Edits to a nanobody against a cyclophilin TM1367-like domain

The target was a cyclophilin TM1367-like domain-containing protein from the TACK group.

Target sequence: MPYRVELEFSGGVRAVCVLGDVDELEKLVEKSPFKSEANRWGEEIYFELPVKLGLKGERTLMEVGEVAYWPEGNSLCLFFGPTPMSKGDKPVAYSDVKPLGRVVEGLEKLGKVKDGEEITIRVMKT

Starting nanobody, numbered sequentially along the chain: QVQLQESGGGLVQAGGSLRLSCAASGSISSSAAMGWYRQAPGKQREFVAISKRKDTFYAGSVKGRFTISRDNAKNTVYLQMNSLEPEDTAVYYCNVQQSSKQYWGQGTQVTVSA

Structure prediction before any mutation:
């Protein structure tokens, strides 16, 4: 069953992600709701998770709107444009990430999120 | 207003080392991103390394050879560059990102001879 992630950024931006049926995501449901801090890295936002998922990274080349788990930083990553690793228009992760799903609401507003904003995260099984 | 001053550039033979420093004046948060970009003649400026909170990031071409470090008490970021190659020749720019603003230094030249 897929998972829904709702993000409320302290600056007023709201986003919604839909993630695939990955068993390890239940660990986030058990911790929901939780808070974290937004990190900007070009046109990517990442934030640390309260628990390790144990998933391995698979690739670095991403599409705009993808959501992935970054094992090296134990973070959820939202890609909405080029990162410092990008050579073109597509996002490139710093190191291998596990693709999990996509941003389905609020993608066009993520560029307004400032580094250091508090995030309230709600994760639920759908 | 943040002002940045790079130092430590110069001429070095391939295989050599240099240490770059960038001192920031003004108010800098300990959570601000501080780092380095570089630009070779006729090329676009490219990411080299960034220190951000507890994380460090490196471009693939320098990973394992360059080390970024930071002294928050002095508002200074360092780039230790080892195993230098001619392809590392560029002007190196200090960058600070704070509160959605970017600040750039004037650059320091690094030249690596064969």
């Amino acid at each position: 069953m897929p998972y829904r992630v709702e993000l409320e950024f302290s600056g007023g931006v709201r986003a919604v992600c839909v993630l695939g049926d990955v068993d390890e995501l239940e660990k986030l449901v058990e911790k929901s709701p939780f808070k974290s801090e937004a990190n900007r890295w070009g046109e990517e936002i990442y934030f640390e998770l309260p628990v390790k998922l144990g998933l391995k990274g698979e690739r670095t080349l991403m599409e705009v709107g993808e959501v992935a788990y970054w094992p090296e930083g134990n973070s959820l990553c939202l890609f909405f444009g080029p990162t410092p690793m990008s050579k073109g228009d597509k996002p490139v992760a710093y190191s291998d990430v596990k693709p999990l799903g996509r941003v389905v609401e609020g993608l066009e507003k993520l560029g307004k999120v400032k580094d250091g904003e508090e995030i309230t995260i709600r994760v639920m099984k759908t | 207003q943040v002002q940045l001053q790079e130092s430590g550039g110069g001429l070095v033979q391939a295989g050599g080392s240099l240490r770059l420093s960038c001192a920031a004046s003004g108010s800098i948060s300990s959570s601000a991103a501080m780092g380095w970009y570089r630009q070779a003649p006729g090329k676009q400026r490219e990411f080299v390394a960034i220190s951000k909170r507890k994380d460090t990031f490196y471009a693939g071409s320098v990973k394992g050879r360059f080390t970024i470090s930071r002294d928050n008490a002095k508002n200074t970021v360092y780039l230790q560059m080892n195993s230098l190659e001619p392809e590392d020749t560029a002007v190196y720019y200090c960058n600070v990102q704070q509160s959605s603003k970017q600040y750039w230094g004037q650059g320091t030249q690094v030249t690596v001879s064969a």

Nothing here rests on a binding measurement; every structure and every outcome is a computed prediction.

Step 1 made the edit K54Q in the binder's CDR2, trading a positive charge for a neutral amide. The starting design had no reliable placement on the target, so K54 had no known partners. Predicted binding after K54Q was weaker. The variant could not be placed reliably either, which left no contacts to explain the loss. The starting design remained the running best.

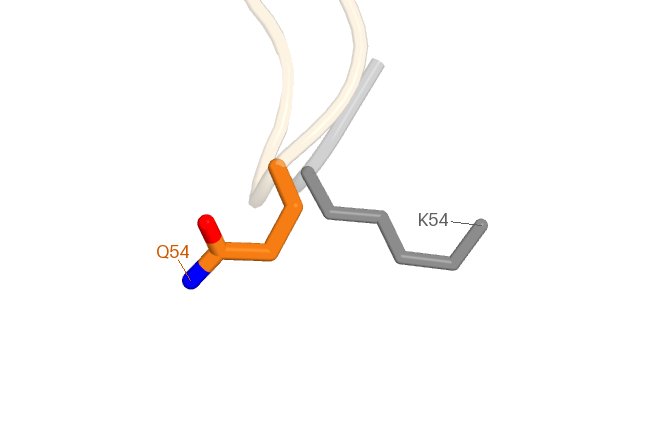
K54Q, with the old binder laid onto the new pose and no target residue near enough to draw; close-ups show the old side chain in gray, the new one in orange and target residues in blue. Throughout, dashed lines are the polar contacts of just the one model drawn; some don't hold up in repeat predictions, and the text doesn't count them.

Step 2 tried R53K at the neighboring CDR2 position, whose partners were equally uncertain. For the R53K variant, predicted affinity fell relative to the running best. The binding mode stayed unresolved. Lysine keeps the charge, so arginine's longer reach or its broad hydrogen-bonding tip may have mattered. The edit was dropped.

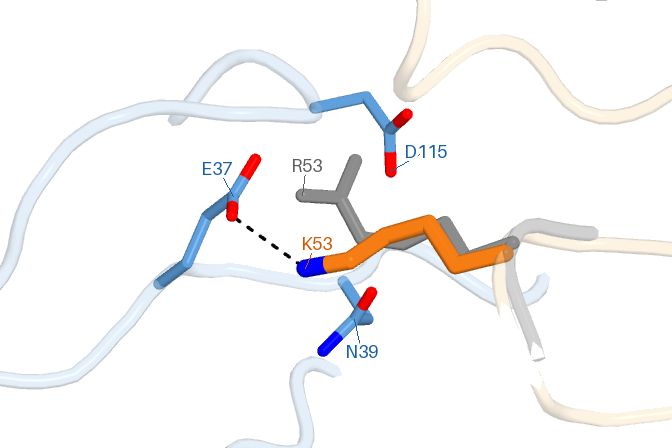
R53K, shown with target residues E37, N39 and D115.

Step 3 introduced F57H, also in CDR2, where no contacts could be assigned to the phenylalanine. With F57H in place, modelled binding was weaker than for the running best. Histidine offers a smaller, more polar ring, but without a trustworthy structure of the complex the cause remained open. F57 stayed.

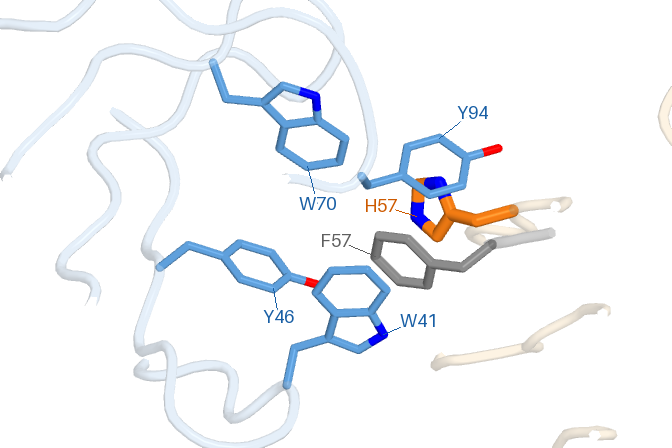
F57H, shown with target residues W41, Y46, W70 and Y94.

Step 4 returned to the binder's R53, still without defined partners, and made R53H. The predicted effect on binding was unfavorable. This variant also failed to settle in a definite orientation. Histidine is shorter and mostly uncharged, and the result fitted the suggestion from step 2 that the position preferred arginine. R53 was retained.

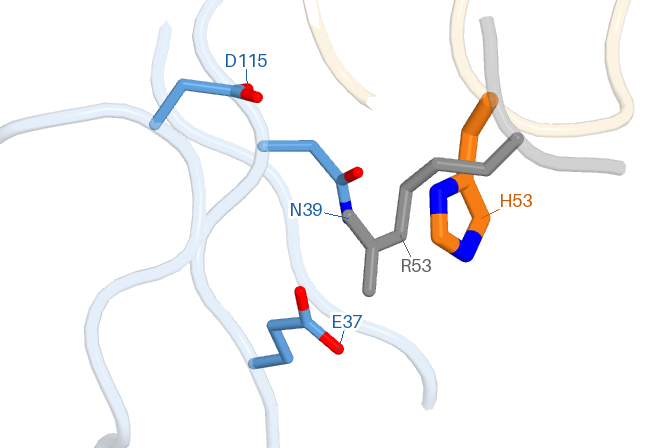
R53H, shown with target residues E37, N39 and D115.

Step 5 tested K52Y, replacing a flexible CDR2 lysine of unknown role with a bulky aromatic residue. Were K52Y adopted, the target was expected to be held more weakly. The placement was again too uncertain to show whether size, charge or something else was responsible, and the edit was set aside.

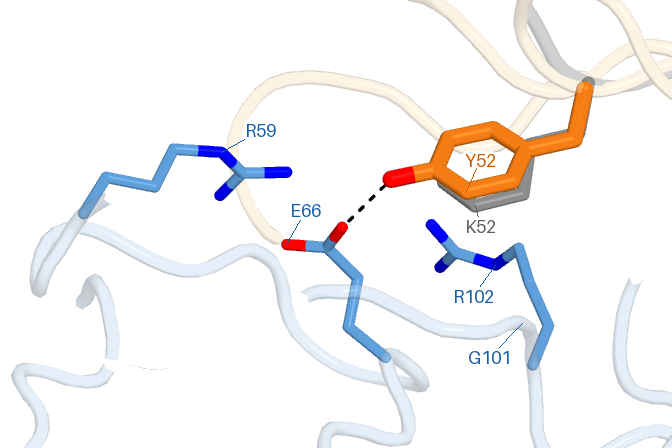
K52Y, with the old binder laid onto the new pose, shown with target residues R59, E66, G101 and R102.

Step 6 made Y58F, removing the hydroxyl from a CDR2 tyrosine that had no established contacts. Predicted binding after Y58F was about the same. The complex was still poorly defined, so this said little about what the hydroxyl might do at an interface. The starting design remained the running best.

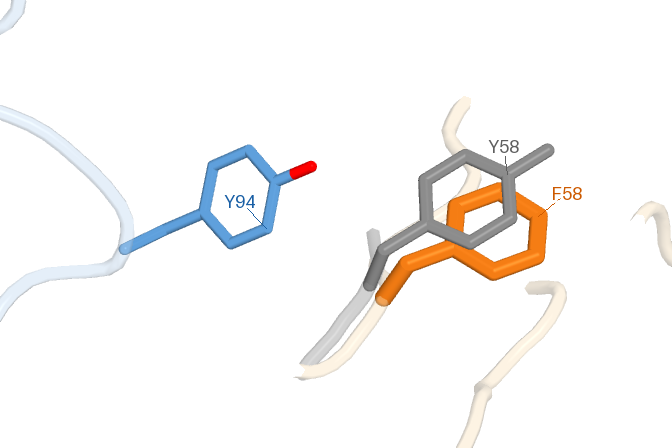
Y58F, shown with target residue Y94.

Step 7 tried I50N at the start of CDR2, where the isoleucine likewise had no assignable partners. For the I50N variant, predicted affinity rose by a large margin. The nanobody now took a well-defined position on the target, with N50 hydrogen bonded to the target's W41. Tryptophan is largely hydrophobic, but its ring NH can donate a hydrogen bond, which an asparagine can accept and an isoleucine side chain cannot. That pairing probably helped fix the orientation, although one bond may not account for the whole gain. I50N was carried forward as the running best.

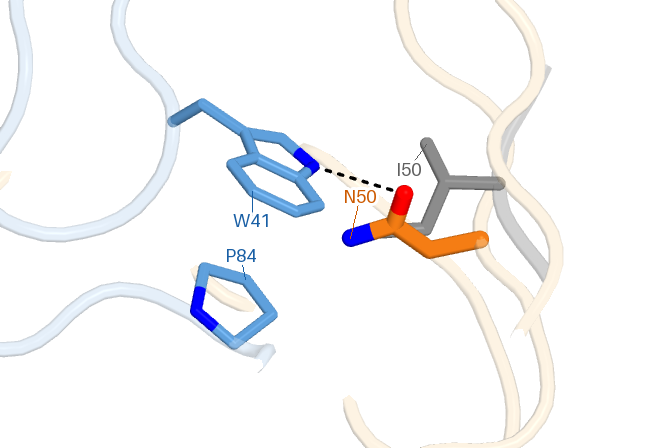
I50N, shown with target residues W41 and P84.

Step 8 repeated R53H on this background, in which the binder's R53 formed salt bridges with the target's E37 and D115. With R53H in place, modelled binding was weaker than for the running best. H53 kept no persistent contact with the target, and a new hydrogen bond from the binder's S100 to the backbone of target G111 did not make up for it. Histidine probably lacked both the reach and the charge to engage the two acids. The edit was rejected.

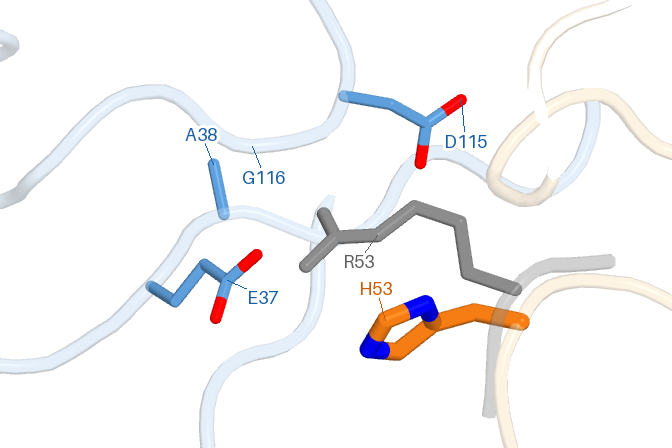
R53H, shown with target residues E37, A38, D115 and G116.

Step 9 revisited Y58F. The binder's Y58 now used its backbone to hydrogen bond with the target's Y94. The predicted effect of Y58F on binding was neutral. F58 made the same bond, as one would expect of a main-chain contact, and this likely explained why the hydroxyl was dispensable both times it was removed. The running best kept Y58.

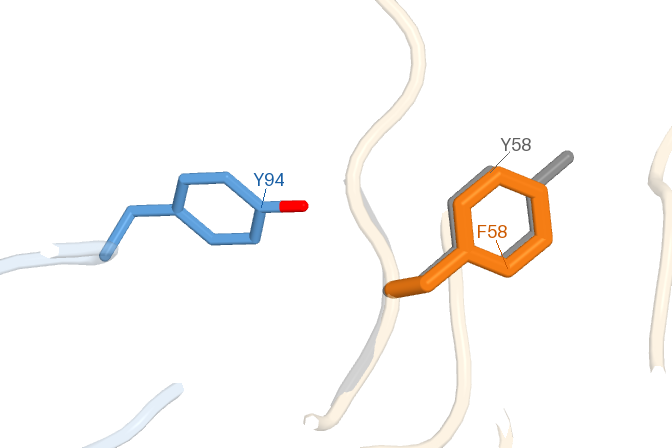
Y58F, shown with target residue Y94.

Step 10 moved to CDR3 with S100T, at a serine that only grazed the target's G111. Were S100T adopted, the target was expected to be held about equally tightly. T100 brushed target residues R40, G111 and K112 without engaging any of them firmly. Threonine keeps the hydroxyl and adds a methyl group, which apparently fitted but contributed little. S100 stayed.

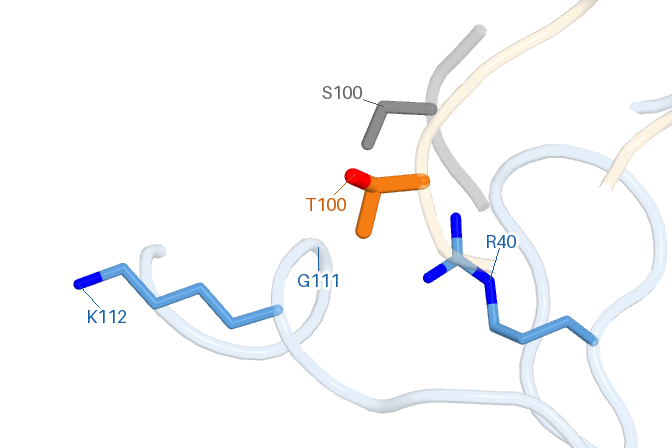
S100T, shown with target residues R40, G111 and K112.

Step 11 made R53N, putting a short neutral amide in place of the CDR2 arginine that bridged the target's E37 and D115. Predicted binding after R53N was much weaker, and the nanobody no longer had a dependable placement. Asparagine can hydrogen bond but cannot form salt bridges. Together with the lysine and histidine results, this suggested that the acidic patch needed arginine's combination of charge, length and multiple donors. The edit was discarded.

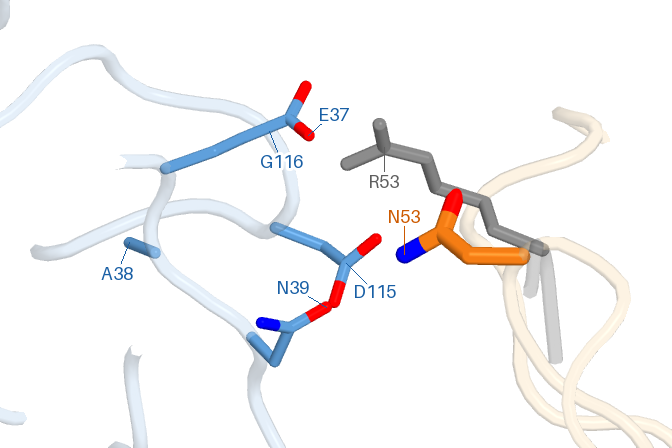
R53N, with the variant laid onto the earlier design's pose, shown with target residues E37, A38, N39, D115 and G116.

Step 12 tested F57L. The binder's F57 lay against a cluster of aromatic target residues: W41, Y46, W70 and Y94. For the F57L variant, predicted affinity fell relative to the running best. L57 reached only W41 and Y94. Elsewhere, the binder's K52 came to rest against target W41 and its R53 gained a hydrogen bond to the backbone of target A38, but the N50 bond to W41 was lost, as was a salt bridge from the binder's E46 to the target's K87. Leucine is hydrophobic but lacks a broad, flat face, and it probably filled the cluster less well. F57 was kept.

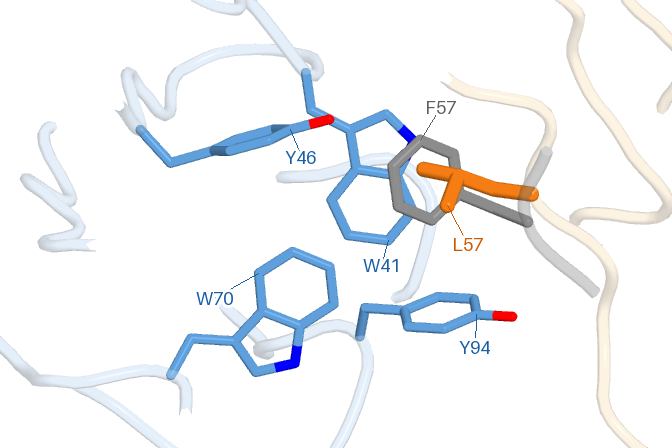
F57L, shown with target residues W41, Y46, W70 and Y94.

Step 13 introduced Q97D in CDR3, at a glutamine in marginal contact with the target's G42. With Q97D in place, modelled binding was stronger than for the running best. D97 made the same faint contact and no new one, so the contacts did not explain the gain. An effect of the added negative charge, or a change in the loop's preferred shape, was possible but unconfirmed. The design with I50N and Q97D became the running best.

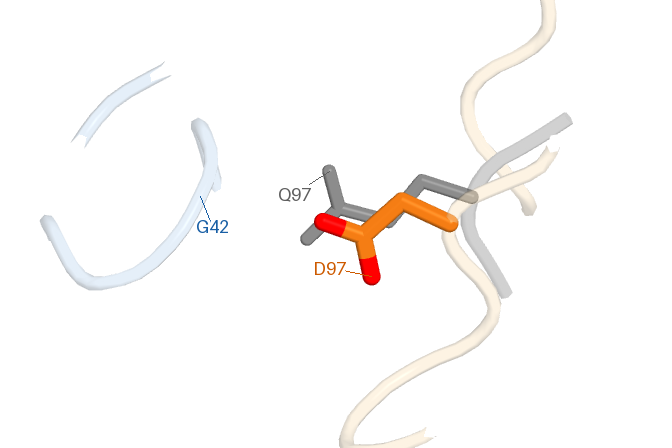
Q97D, shown with target residue G42.

Step 14 applied F57L to that design, in which the binder's F57 still met the target's W41, Y46, W70 and Y94. The predicted effect on binding was strongly unfavorable. Leucine again lost Y46 and W70, and the hydrogen bond from the binder's N50 to W41 again disappeared. The binder's K52 gained contact with target W41 and a hydrogen bond to the backbone of target R40, and its R53 settled against target E37. These adjustments apparently could not replace the aromatic packing, and the edit was dropped.

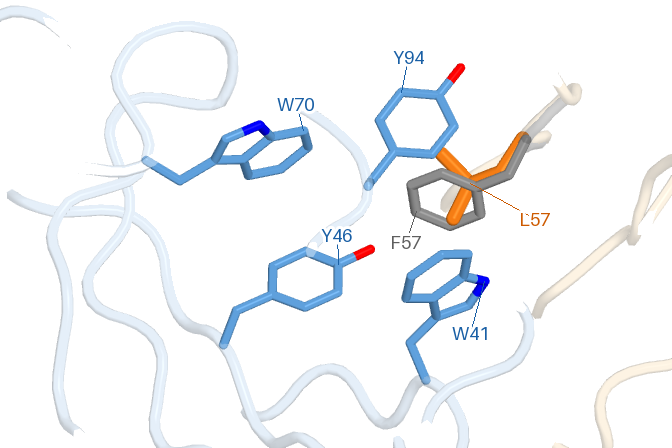
F57L, shown with target residues W41, Y46, W70 and Y94.

Step 15 made K52T in CDR2. The binder's K52 had a hydrogen bond to the target's N39 and a salt bridge with its D115. Were K52T adopted, the target was expected to be held more tightly. T52 gave up both interactions and only skimmed target R40 and W41. The neighboring R53, however, now lay against target E37 and hydrogen bonded to N39 and the backbone of A38. The likely reading was that two adjacent long, positive side chains had competed for one patch, and a small residue at 52 let the arginine seat more fully. This was also consistent with the poorer prediction for bulky tyrosine in step 5. K52T joined I50N and Q97D in the running best.

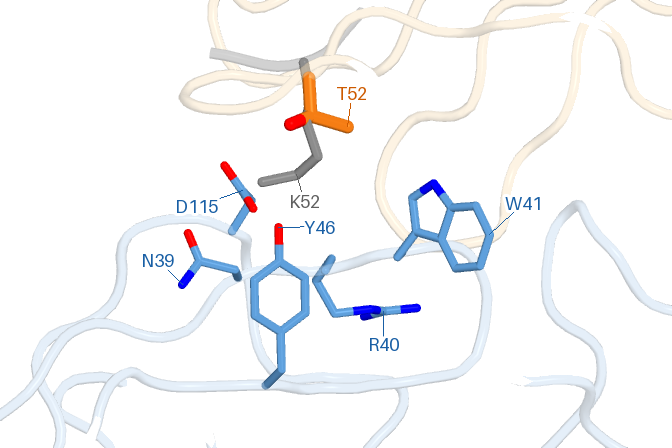
K52T, shown with target residues N39, R40, W41, Y46 and D115.

Step 16 tried F57L alongside T52, with the binder's F57 seated among the same aromatic target residues. Predicted binding after F57L was much weaker. L57 once more touched only W41 and Y94, and the binder's framework residue Q44 lost its packing against target K87. The N50 hydrogen bond was not among the losses this time. What the leucine variants shared was lost contact with target Y46 and W70, making incomplete filling of the cluster the most likely cause. F57 stayed.

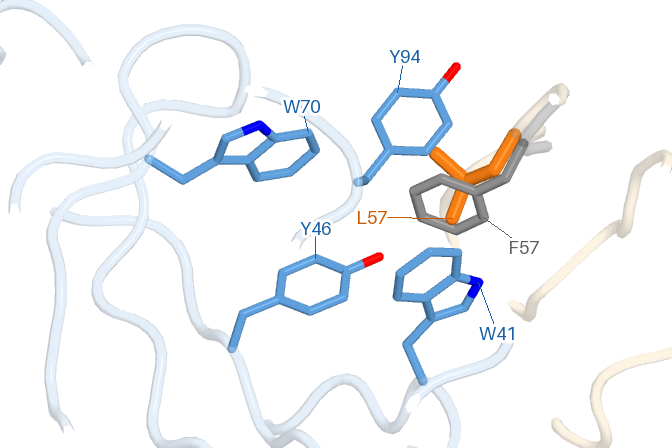
F57L, shown with target residues W41, Y46, W70 and Y94.

Step 17 tested S99L in CDR3, where the serine lightly touched the target's R40, G111 and K114. For the S99L variant, predicted affinity fell sharply. The nanobody adopted a different pose, in which L99 had no lasting contact with the target. A larger hydrophobic side chain may have fitted poorly beside these charged residues or reshaped the loop, though the change of pose made the cause hard to isolate. The edit was rejected.

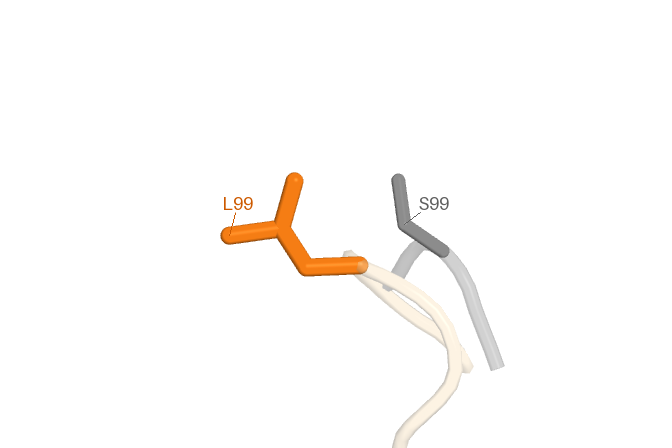
S99L, with the old binder laid onto the new pose and no target residue near enough to draw.

The best design overall was the one from step 15, carrying I50N, K52T and Q97D. It had a confidently modelled interface and was predicted to bind far better than the starting nanobody.

Final sequence: QVQLQESGGGLVQAGGSLRLSCAASGSISSSAAMGWYRQAPGKQREFVANSTRKDTFYAGSVKGRFTISRDNAKNTVYLQMNSLEPEDTAVYYCNVDQSSKQYWGQGTQVTVSA

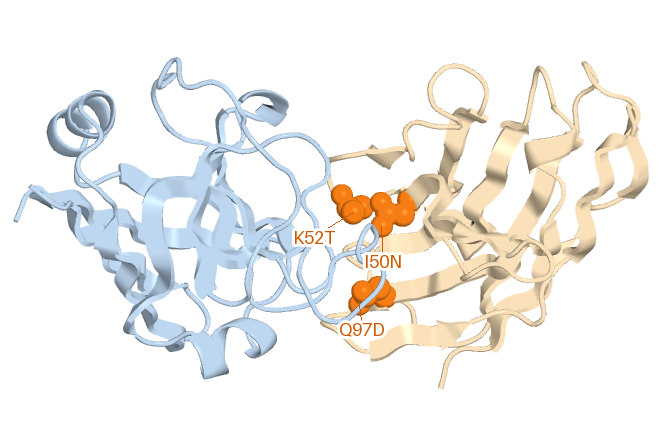
The whole final complex, with the target in pale blue, the binder in pale orange and the side chains that differ from the start as orange spheres.

The predictions favored a binder whose CDR2 served two features of the target. The aromatic cluster of W41, Y46, W70 and Y94 was best met by phenylalanine at binder position 57, with asparagine at 50 to hydrogen bond to W41. The acidic pair E37 and D115 was best met by arginine at 53, with a small neighbor such as threonine at 52. Lysine was preferred to glutamine at 54, where it formed a salt bridge with target E37 in the final model. Position 58 bonded to target Y94 through its backbone and accepted either tyrosine or phenylalanine.

In CDR3, the predictions favored aspartate at 97, for reasons the contacts did not reveal, and serine over leucine at 99. Threonine was tolerated at 100, although the final design kept serine, which hydrogen bonded to target R40 and E43. Other modelled contacts were never tested by an edit: the binder's S31 lay against target D115, and its D55 hydrogen bonded to target Y46. In the framework, the binder's Y37 met target P84, its F47 met target W41, P84 and M85, and its Q44 and E46 engaged target K87.

The changes to avoid, on these predictions, were replacing the binder's R53, even with lysine, putting leucine or histidine at 57, restoring isoleucine at 50, and placing a large side chain at 52 or 99.